Designing a nanobody against a Rhizobium PepSY protein

The surface covered by this nanobody consists of a helix, the loops on either side of it, the edge of a strand and a glycine-containing loop further along the chain. It belongs to a Rhizobium protein annotated as propeptide PepSY and peptidase M4, of which the sequence here may be one domain. Every structure and every effect on binding described below is computed, and none is measured.

Target sequence: MMIAGSTLTLLLMVAAHSPASADADNRPRHEQDMERQRIRDDVERGVTKSLATLRQIVLARVAGQIVSTKPDREDDRLIYEFRILRDDNRMIEVEVDAASGDILEIENE

Starting nanobody: QVQLVESGGGLVQAGGSLRLSCAASGFTFSSNSFAWYRQAPGKEREWVAAILIDGGETKYADSVKGRFTISRDNAKNTVYLQMNSLKPEDTAVYYCYVHVKGSYWGQGTQVTVSA

Co-folded model of the target and the binder:
Amino acid sequence: MMIAGSTLTLLLMVAAHSPASADADNRPRHEQDMERQRIRDDVERGVTKSLATLRQIVLARVAGQIVSTKPDREDDRLIYEFRILRDDNRMIEVEVDAASGDILEIENE
Amino acid sequence: QVQLVESGGGLVQAGGSLRLSCAASGFTFSSNSFAWYRQAPGKEREWVAAILIDGGETKYADSVKGRFTISRDNAKNTVYLQMNSLKPEDTAVYYCYVHVKGSYWGQGTQVTVSA
Repeated sequence: MMIAGSTLTLLLMVAAHSPASADADNRPRHEQDMERQRIRDDVERGVTKSLATLRQIVLARVAGQIVSTKPDREDDRLIYEFRILRDDNRMIEVEVDAASGDILEIENE
Repeated sequence: QVQLVESGGGLVQAGGSLRLSCAASGFTFSSNSFAWYRQAPGKEREWVAAILIDGGETKYADSVKGRFTISRDNAKNTVYLQMNSLKPEDTAVYYCYVHVKGSYWGQGTQVTVSA
């Protein structure tokens, strides 16, 4: 099934019930829809890197398993916050600039 | 089975060069980013360099920037770390790393830099 391969990641992001953004996303539904569309448009235009690419960048820098992903917009700058569970059960938070792929911060939780 | 096998380590004098290789098998090589890590005695394993899937972009730890170069050869399923201007502080076991539905590490290859 085509969906199980590449879109499994998309289904997790698009799991239409917004579970990945449940933490602290109190914006009206319309604003959430507009932000999701902006993110898609920016990736298509090459303004930002795809989430699949950003996950690869993060995991190449901090080995482990990504347990949450949260987009955050600061002054029109899209930042992704990844939480990564390492083999030693430490939780690491990594912030990544979506346009450049630069790692902005790495913090122990 | 995902497998990474490092080679090319050895003993070298400060200022010298070594090239490490990481032969990969058991997964689609060209669809993955790779990293090199190192671990010196009594220290935690530290990230050294990465080569990304997106355009083959490379990233380096500040301590090796300008001296080390990571590269890949998709035809040979191999990742390289060219290490130039080696310092005693570079002495460590060097590990290749990939994430393919889980973390995979090579067995490591020893690099020893004598003063």

Numbering runs sequentially along each chain, without an antibody numbering scheme. Mutations are always in the binder, and each candidate is made from, and compared with, the best design so far.

The first candidate combines S33T in CDR1 with I53E and K59Q in CDR2. S33 packs against and hydrogen-bonds to target Q56, I53 also rests on Q56, and K59 forms a salt bridge with target D102. The predicted effect is positive, and all three mutations are carried forward. T33 keeps the packing and a backbone hydrogen bond to Q56, E53 hydrogen-bonds to target T53, and Q59 bonds to the backbone of target G101. These polar matches may outweigh the lost salt bridge, though no single mutation can be credited.

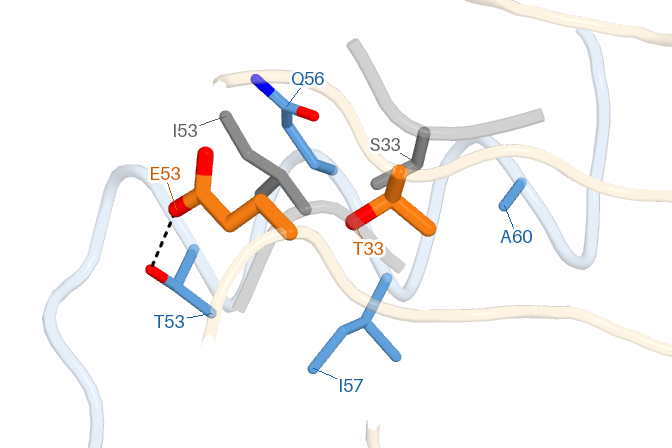
S33T and I53E near target T53, Q56, I57 and A60, with old side chains gray, new ones orange and target residues blue. Here and below, any dashes link polar atoms that lie close in one sampled model; some don't hold up in repeat predictions, and the text doesn't count them.

Next come N32L, E57T and Q59Y. In CDR1, N32 only grazes target Q56, while in CDR2, E57 pairs with target K49 and Q59 bonds to G101. The modelled interaction gets weaker. Y59 packs on target I57 and G101 and bonds to the S100 backbone, but T57 hardly reaches K49, L32 stays peripheral, and E53 loses its bond to target T53. The new packing apparently fails to repay the lost polar contacts.

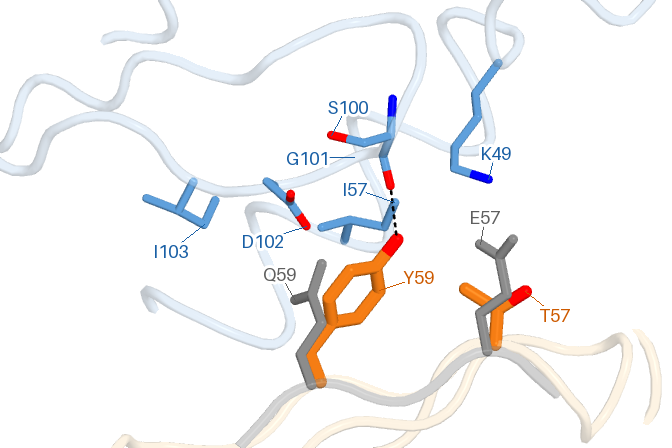
Q59Y and E57T beside target K49, I57, S100 and G101.

Another candidate carries S31H, L52I and S103G. The backbone of S31 bonds to target Q56, L52 in CDR2 packs on target I57, and S103 in CDR3 brushes target A63 and G64. The set is predicted to impair binding. H31 and I52 preserve the old contacts, G103 has no steady partner, and the binder's Y37 and Y97 stop packing on target A60. That loosening may matter, but it cannot be traced to one mutation.

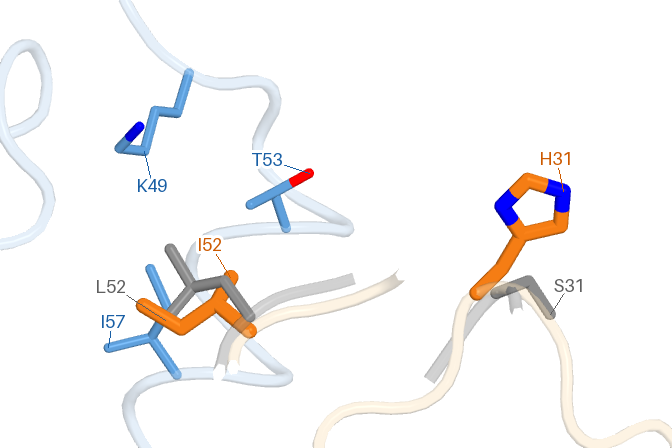
L52I and S31H, with target K49, T53 and I57.

E53Q, on its own, removes the charge from the side chain that hydrogen-bonds to target T53. Predicted binding is essentially unchanged, so glutamate stays. Glutamine makes the same bond, which suggests that the neutral threonine hydroxyl has no need of a charged partner.

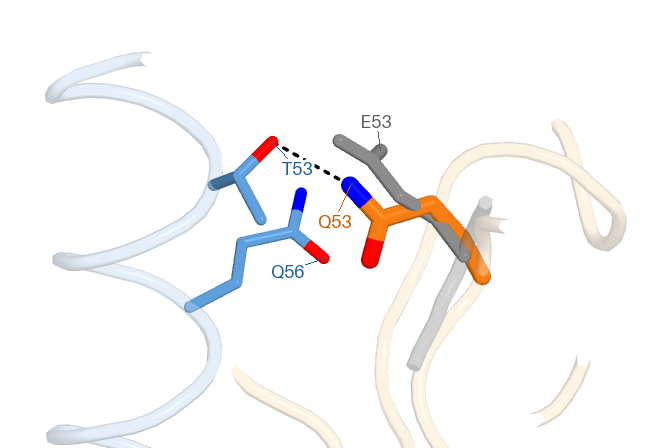
E53Q beside target T53 and Q56.

N32K and A35V alter two CDR1 residues, the asparagine at the fringe of target Q56 and the alanine that packs on target A60. The predicted effect is strongly negative. No reliable bound arrangement emerges, so there are no new contacts to read. Two facing alanines allow a very close approach, and a branched valine may not fit, although the lysine could also be responsible.

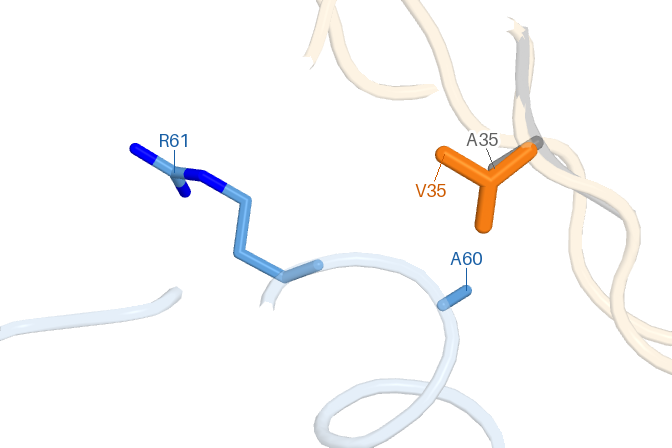
A35V near target A60 and R61, with the variant laid onto the earlier design's pose.

In CDR3, H99N replaces a histidine that packs on target L59. This is predicted to improve binding, and the candidate becomes the best design so far. N99 keeps the packing and restores a hydrogen bond to the target G64 backbone that the histidine made in the starting design. The smaller amide probably fits more easily where the helix gives way to a loop.

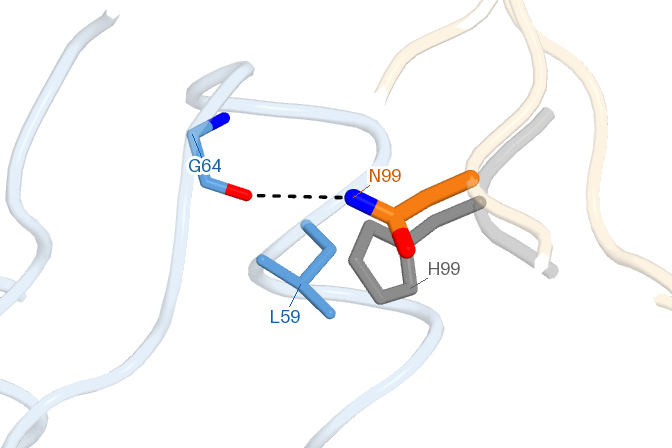
H99N beside target L59 and G64.

S31T, N32L and S103G follow. Of the old residues, S31 bonds through its backbone to target Q56, while N32 and S103 only skim Q56 and the A63–G64 loop, respectively. The modelled interaction becomes much weaker. T31 loses the bond, L32 adds nothing, and G103 has no stable contact. These changes hardly explain so large a drop, and altered loop shape or flexibility may contribute.

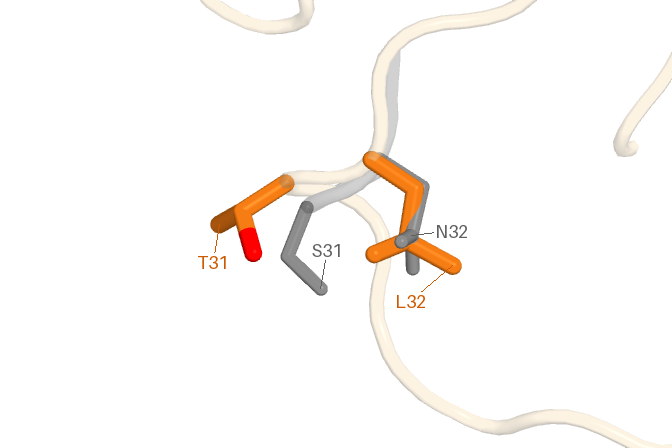
S31T and N32L, with the old binder laid onto the new pose and no target residue close enough to draw.

S103K puts a long, positive side chain in place of the serine lying lightly against target A63 and G64. The predicted effect is neutral, and serine is retained. The lysine does pack on A63 and form a salt bridge with target D87. Such a pair may gain only about as much as it costs to shed water and restrain a flexible side chain.

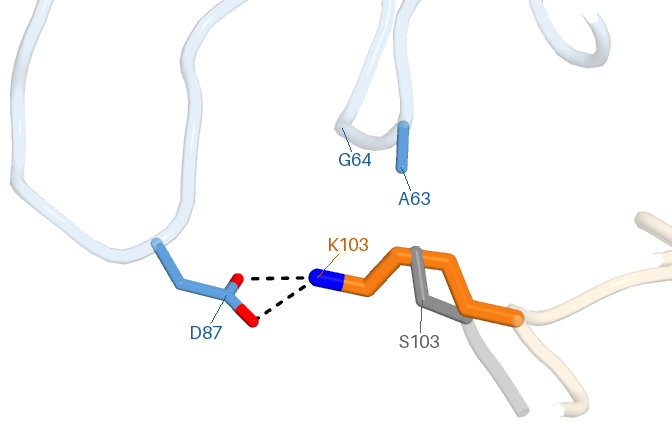
S103K with target A63, G64 and D87.

The next pair is N32T and E57L, changing the marginal neighbour of target Q56 and the salt-bridge partner of target K49. The modelled interaction gets stronger, and both mutations are kept. T32 remains marginal, but L57 packs on target I57 and G101, and the binder's L52 now also touches target T53. Leucine plausibly helps by covering nonpolar surface between the helix and the glycine loop, though it is not tested apart from N32T.

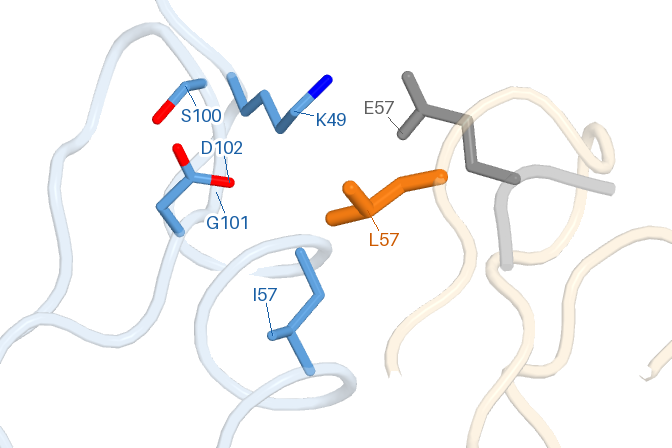
E57L among target K49, I57, S100, G101 and D102.

E53P and Y97K change the CDR2 glutamate, now only loosely touching target T53 and Q56, and the CDR3 tyrosine that packs on target A60 and A63. Together they are predicted to impair binding severely. K97 touches A63 and bonds to the target L59 backbone, but no longer covers A60. P53 scarcely meets Q56, and the binder's S31 and T33 lose their hold on that residue. Losing the ring, constraining CDR2 with proline, or both may unseat the binder.

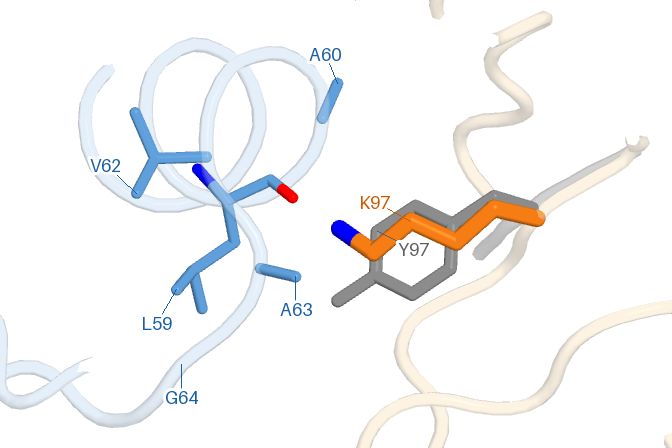
Y97K near target L59, A60, A63 and G64.

L52I is now tried alone, replacing a leucine that packs on target T53 and I57. Its predicted effect is positive, and it joins the best design so far. I52 packs only on target I57, while the binder's L57 leaves that residue and W105 leaves target A63, so the contacts do not explain the gain. The earlier setback involving L52I may reflect its companion mutations or the different background.

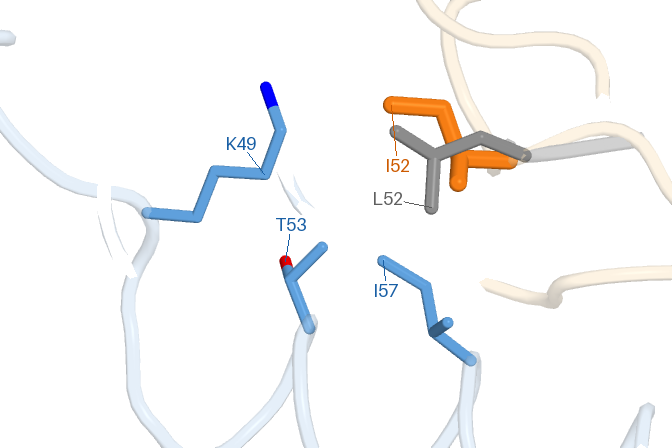
L52I beside target K49, T53 and I57.

Q59Y, also alone this time, replaces the glutamine bonded to the target G101 backbone. The modelled interaction weakens sharply. Tyrosine packs on target I57 but loses that bond, while the binder's L57 comes off G101 and T33 loses its backbone bond to target Q56. Both candidates with Y59 fare worse, suggesting that a slim amide suits this space better than a bulky ring.

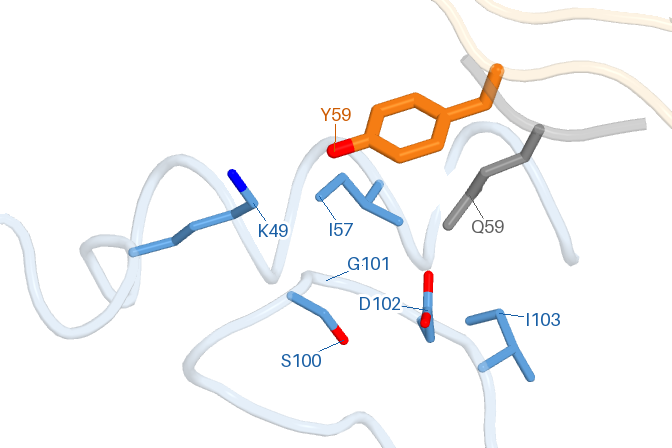
Q59Y near target I57, S100, G101 and D102.

The following candidate has S31T, T33I and L57N. S31 and T33 both hold target Q56, and L57 lies on target G101. The predicted effect is large and negative. I33 keeps its hold and reaches target I57, but T31 barely meets Q56 and N57 has no consistent partner. The bonds from E53 to target T53 and from Q59 to G101 also vanish. New framework contacts with target A63 and R90 apparently cannot offset the weakened grip of CDR1 and CDR2.

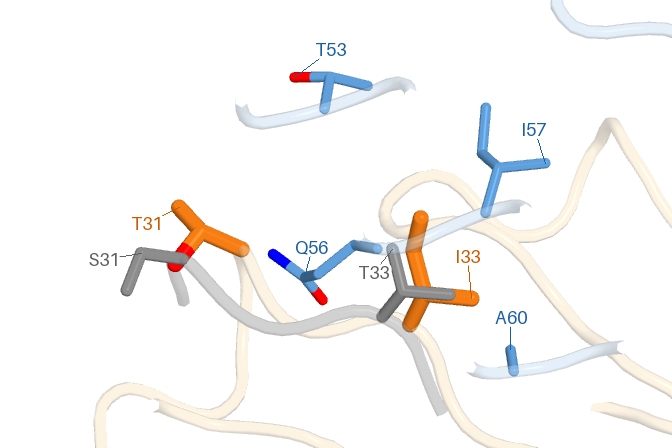
T33I and S31T, with target T53, Q56, I57 and A60.

A50S and Y97D affect a CDR2 alanine just within reach of target A60 and the tyrosine covering A60 and A63. Binding is predicted to be greatly impaired. The complex has no dependable pose to inspect. Placing a carboxylate against two alanines would be costly, which makes Y97D a likely cause, but the serine's share is unknown.

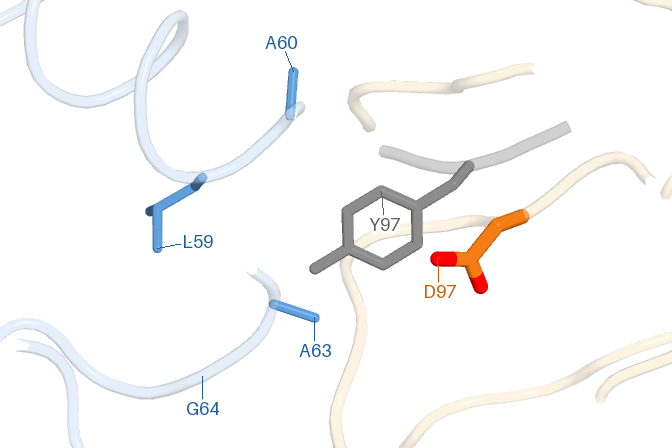
Y97D near target L59, A60, A63 and G64.

T32Y, T33P and Y97F are tried together. T32 grazes target Q56, T33 packs on it and bonds to it through the backbone, and Y97 covers target A60 and A63. The modelled interaction is far weaker. F97 preserves the ring's packing, and Y32 finds no lasting contact. P33 packs on Q56 and A60 but loses the hydrogen bond, plausibly because proline has no backbone NH. The binder's I52 and E53 also shift from their partners toward Q56. The drop therefore says little about phenylalanine itself.

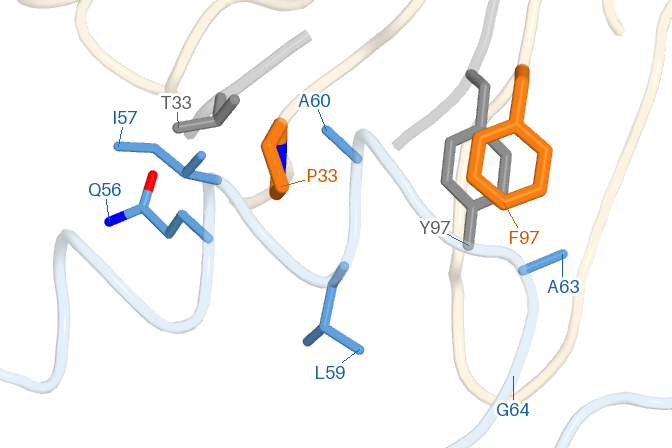
Y97F and T33P, with target Q56, I57, A60 and A63.

T32Q lengthens the side chain at the edge of target Q56. No appreciable change in binding is predicted, and threonine stays. Glutamine makes equally little contact, consistent with this position having little direct role at the interface.

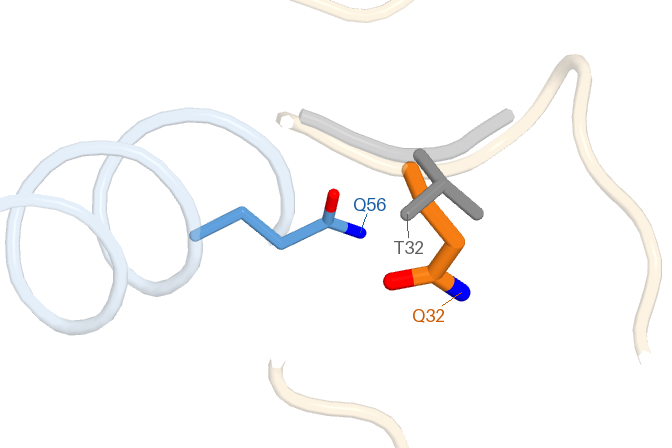
T32Q beside target Q56.

T32R and T33S change that same peripheral threonine and its neighbour, which grips target Q56. Here the predicted effect is negative. R32 remains peripheral and S33 keeps the Q56 contacts. The binder's L57 gains contact with target I57 and S103 with target D87, but Y37 and Y97 lose theirs with target A60. Removing threonine's methyl group may loosen the fit along the helix, though arginine could contribute too.

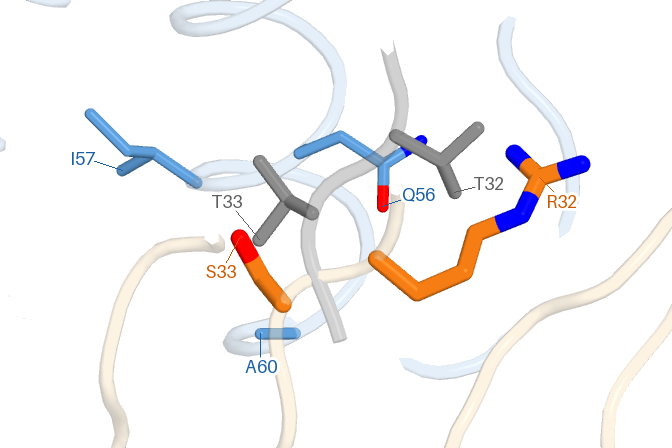
T33S and T32R, with target Q56, I57 and A60.

I52L and L57F alter the CDR2 residues that pack on target I57 and G101, respectively. The pair is predicted to impair binding. Both touch more of the target, with L52 adding T53 and F57 adding K49 and I57, yet E53 loses its hydrogen bond and Y97 comes off target A60. Since I52L undoes an earlier gain, it may account for the decline without any harm from phenylalanine.

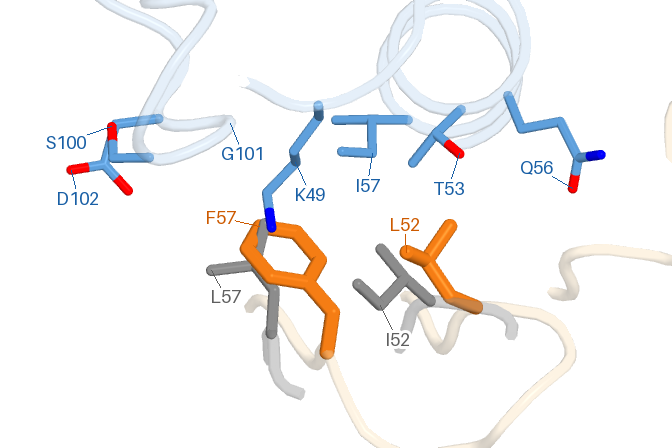
L57F and I52L among target K49, T53, I57 and G101.

The best design overall carries N32T, S33T, L52I, I53E, E57L, K59Q and H99N. Its modelled interaction is far stronger than that of the starting nanobody, and its interface is predicted with confidence.

Final nanobody: QVQLVESGGGLVQAGGSLRLSCAASGFTFSSTTFAWYRQAPGKEREWVAAIIEDGGLTQYADSVKGRFTISRDNAKNTVYLQMNSLKPEDTAVYYCYVNVKGSYWGQGTQVTVSA

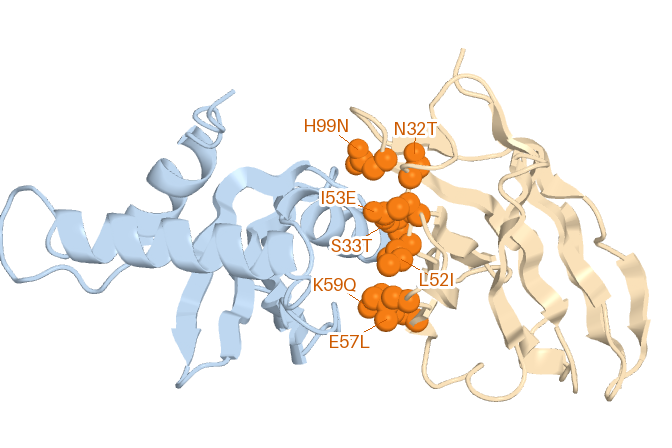
The whole final complex, with the target pale blue, the binder pale orange and side chains that differ from the start as orange spheres.

The predictions favor a binder that fits closely along the target helix and hydrogen-bonds to the backbone around it. Target Q56 is held by the backbones of binder S31 and T33. Target A60 and A63 appear to suit a small residue at binder position 35 and an aromatic ring at 97, with framework Y37 bonding to the A60 and R61 backbone and W47 packing on R61. Isoleucine is preferred over leucine at binder position 52, against target I57, and either glutamate or glutamine serves at 53, opposite target T53. Leucine at 57 and glutamine at 59 suit the target's G101 loop, and asparagine at 99 suits target L59 and G64.

The clearest substitution to avoid is tyrosine at binder position 59. The predictions also argue against charge at 97, proline at 33 or 53, valine at 35 and threonine at 31, although these appear only alongside other mutations. Salt bridges and extra contacts bring no dependable predicted gain here, and keeping the fit at target Q56, A60 and G101 seems to matter more.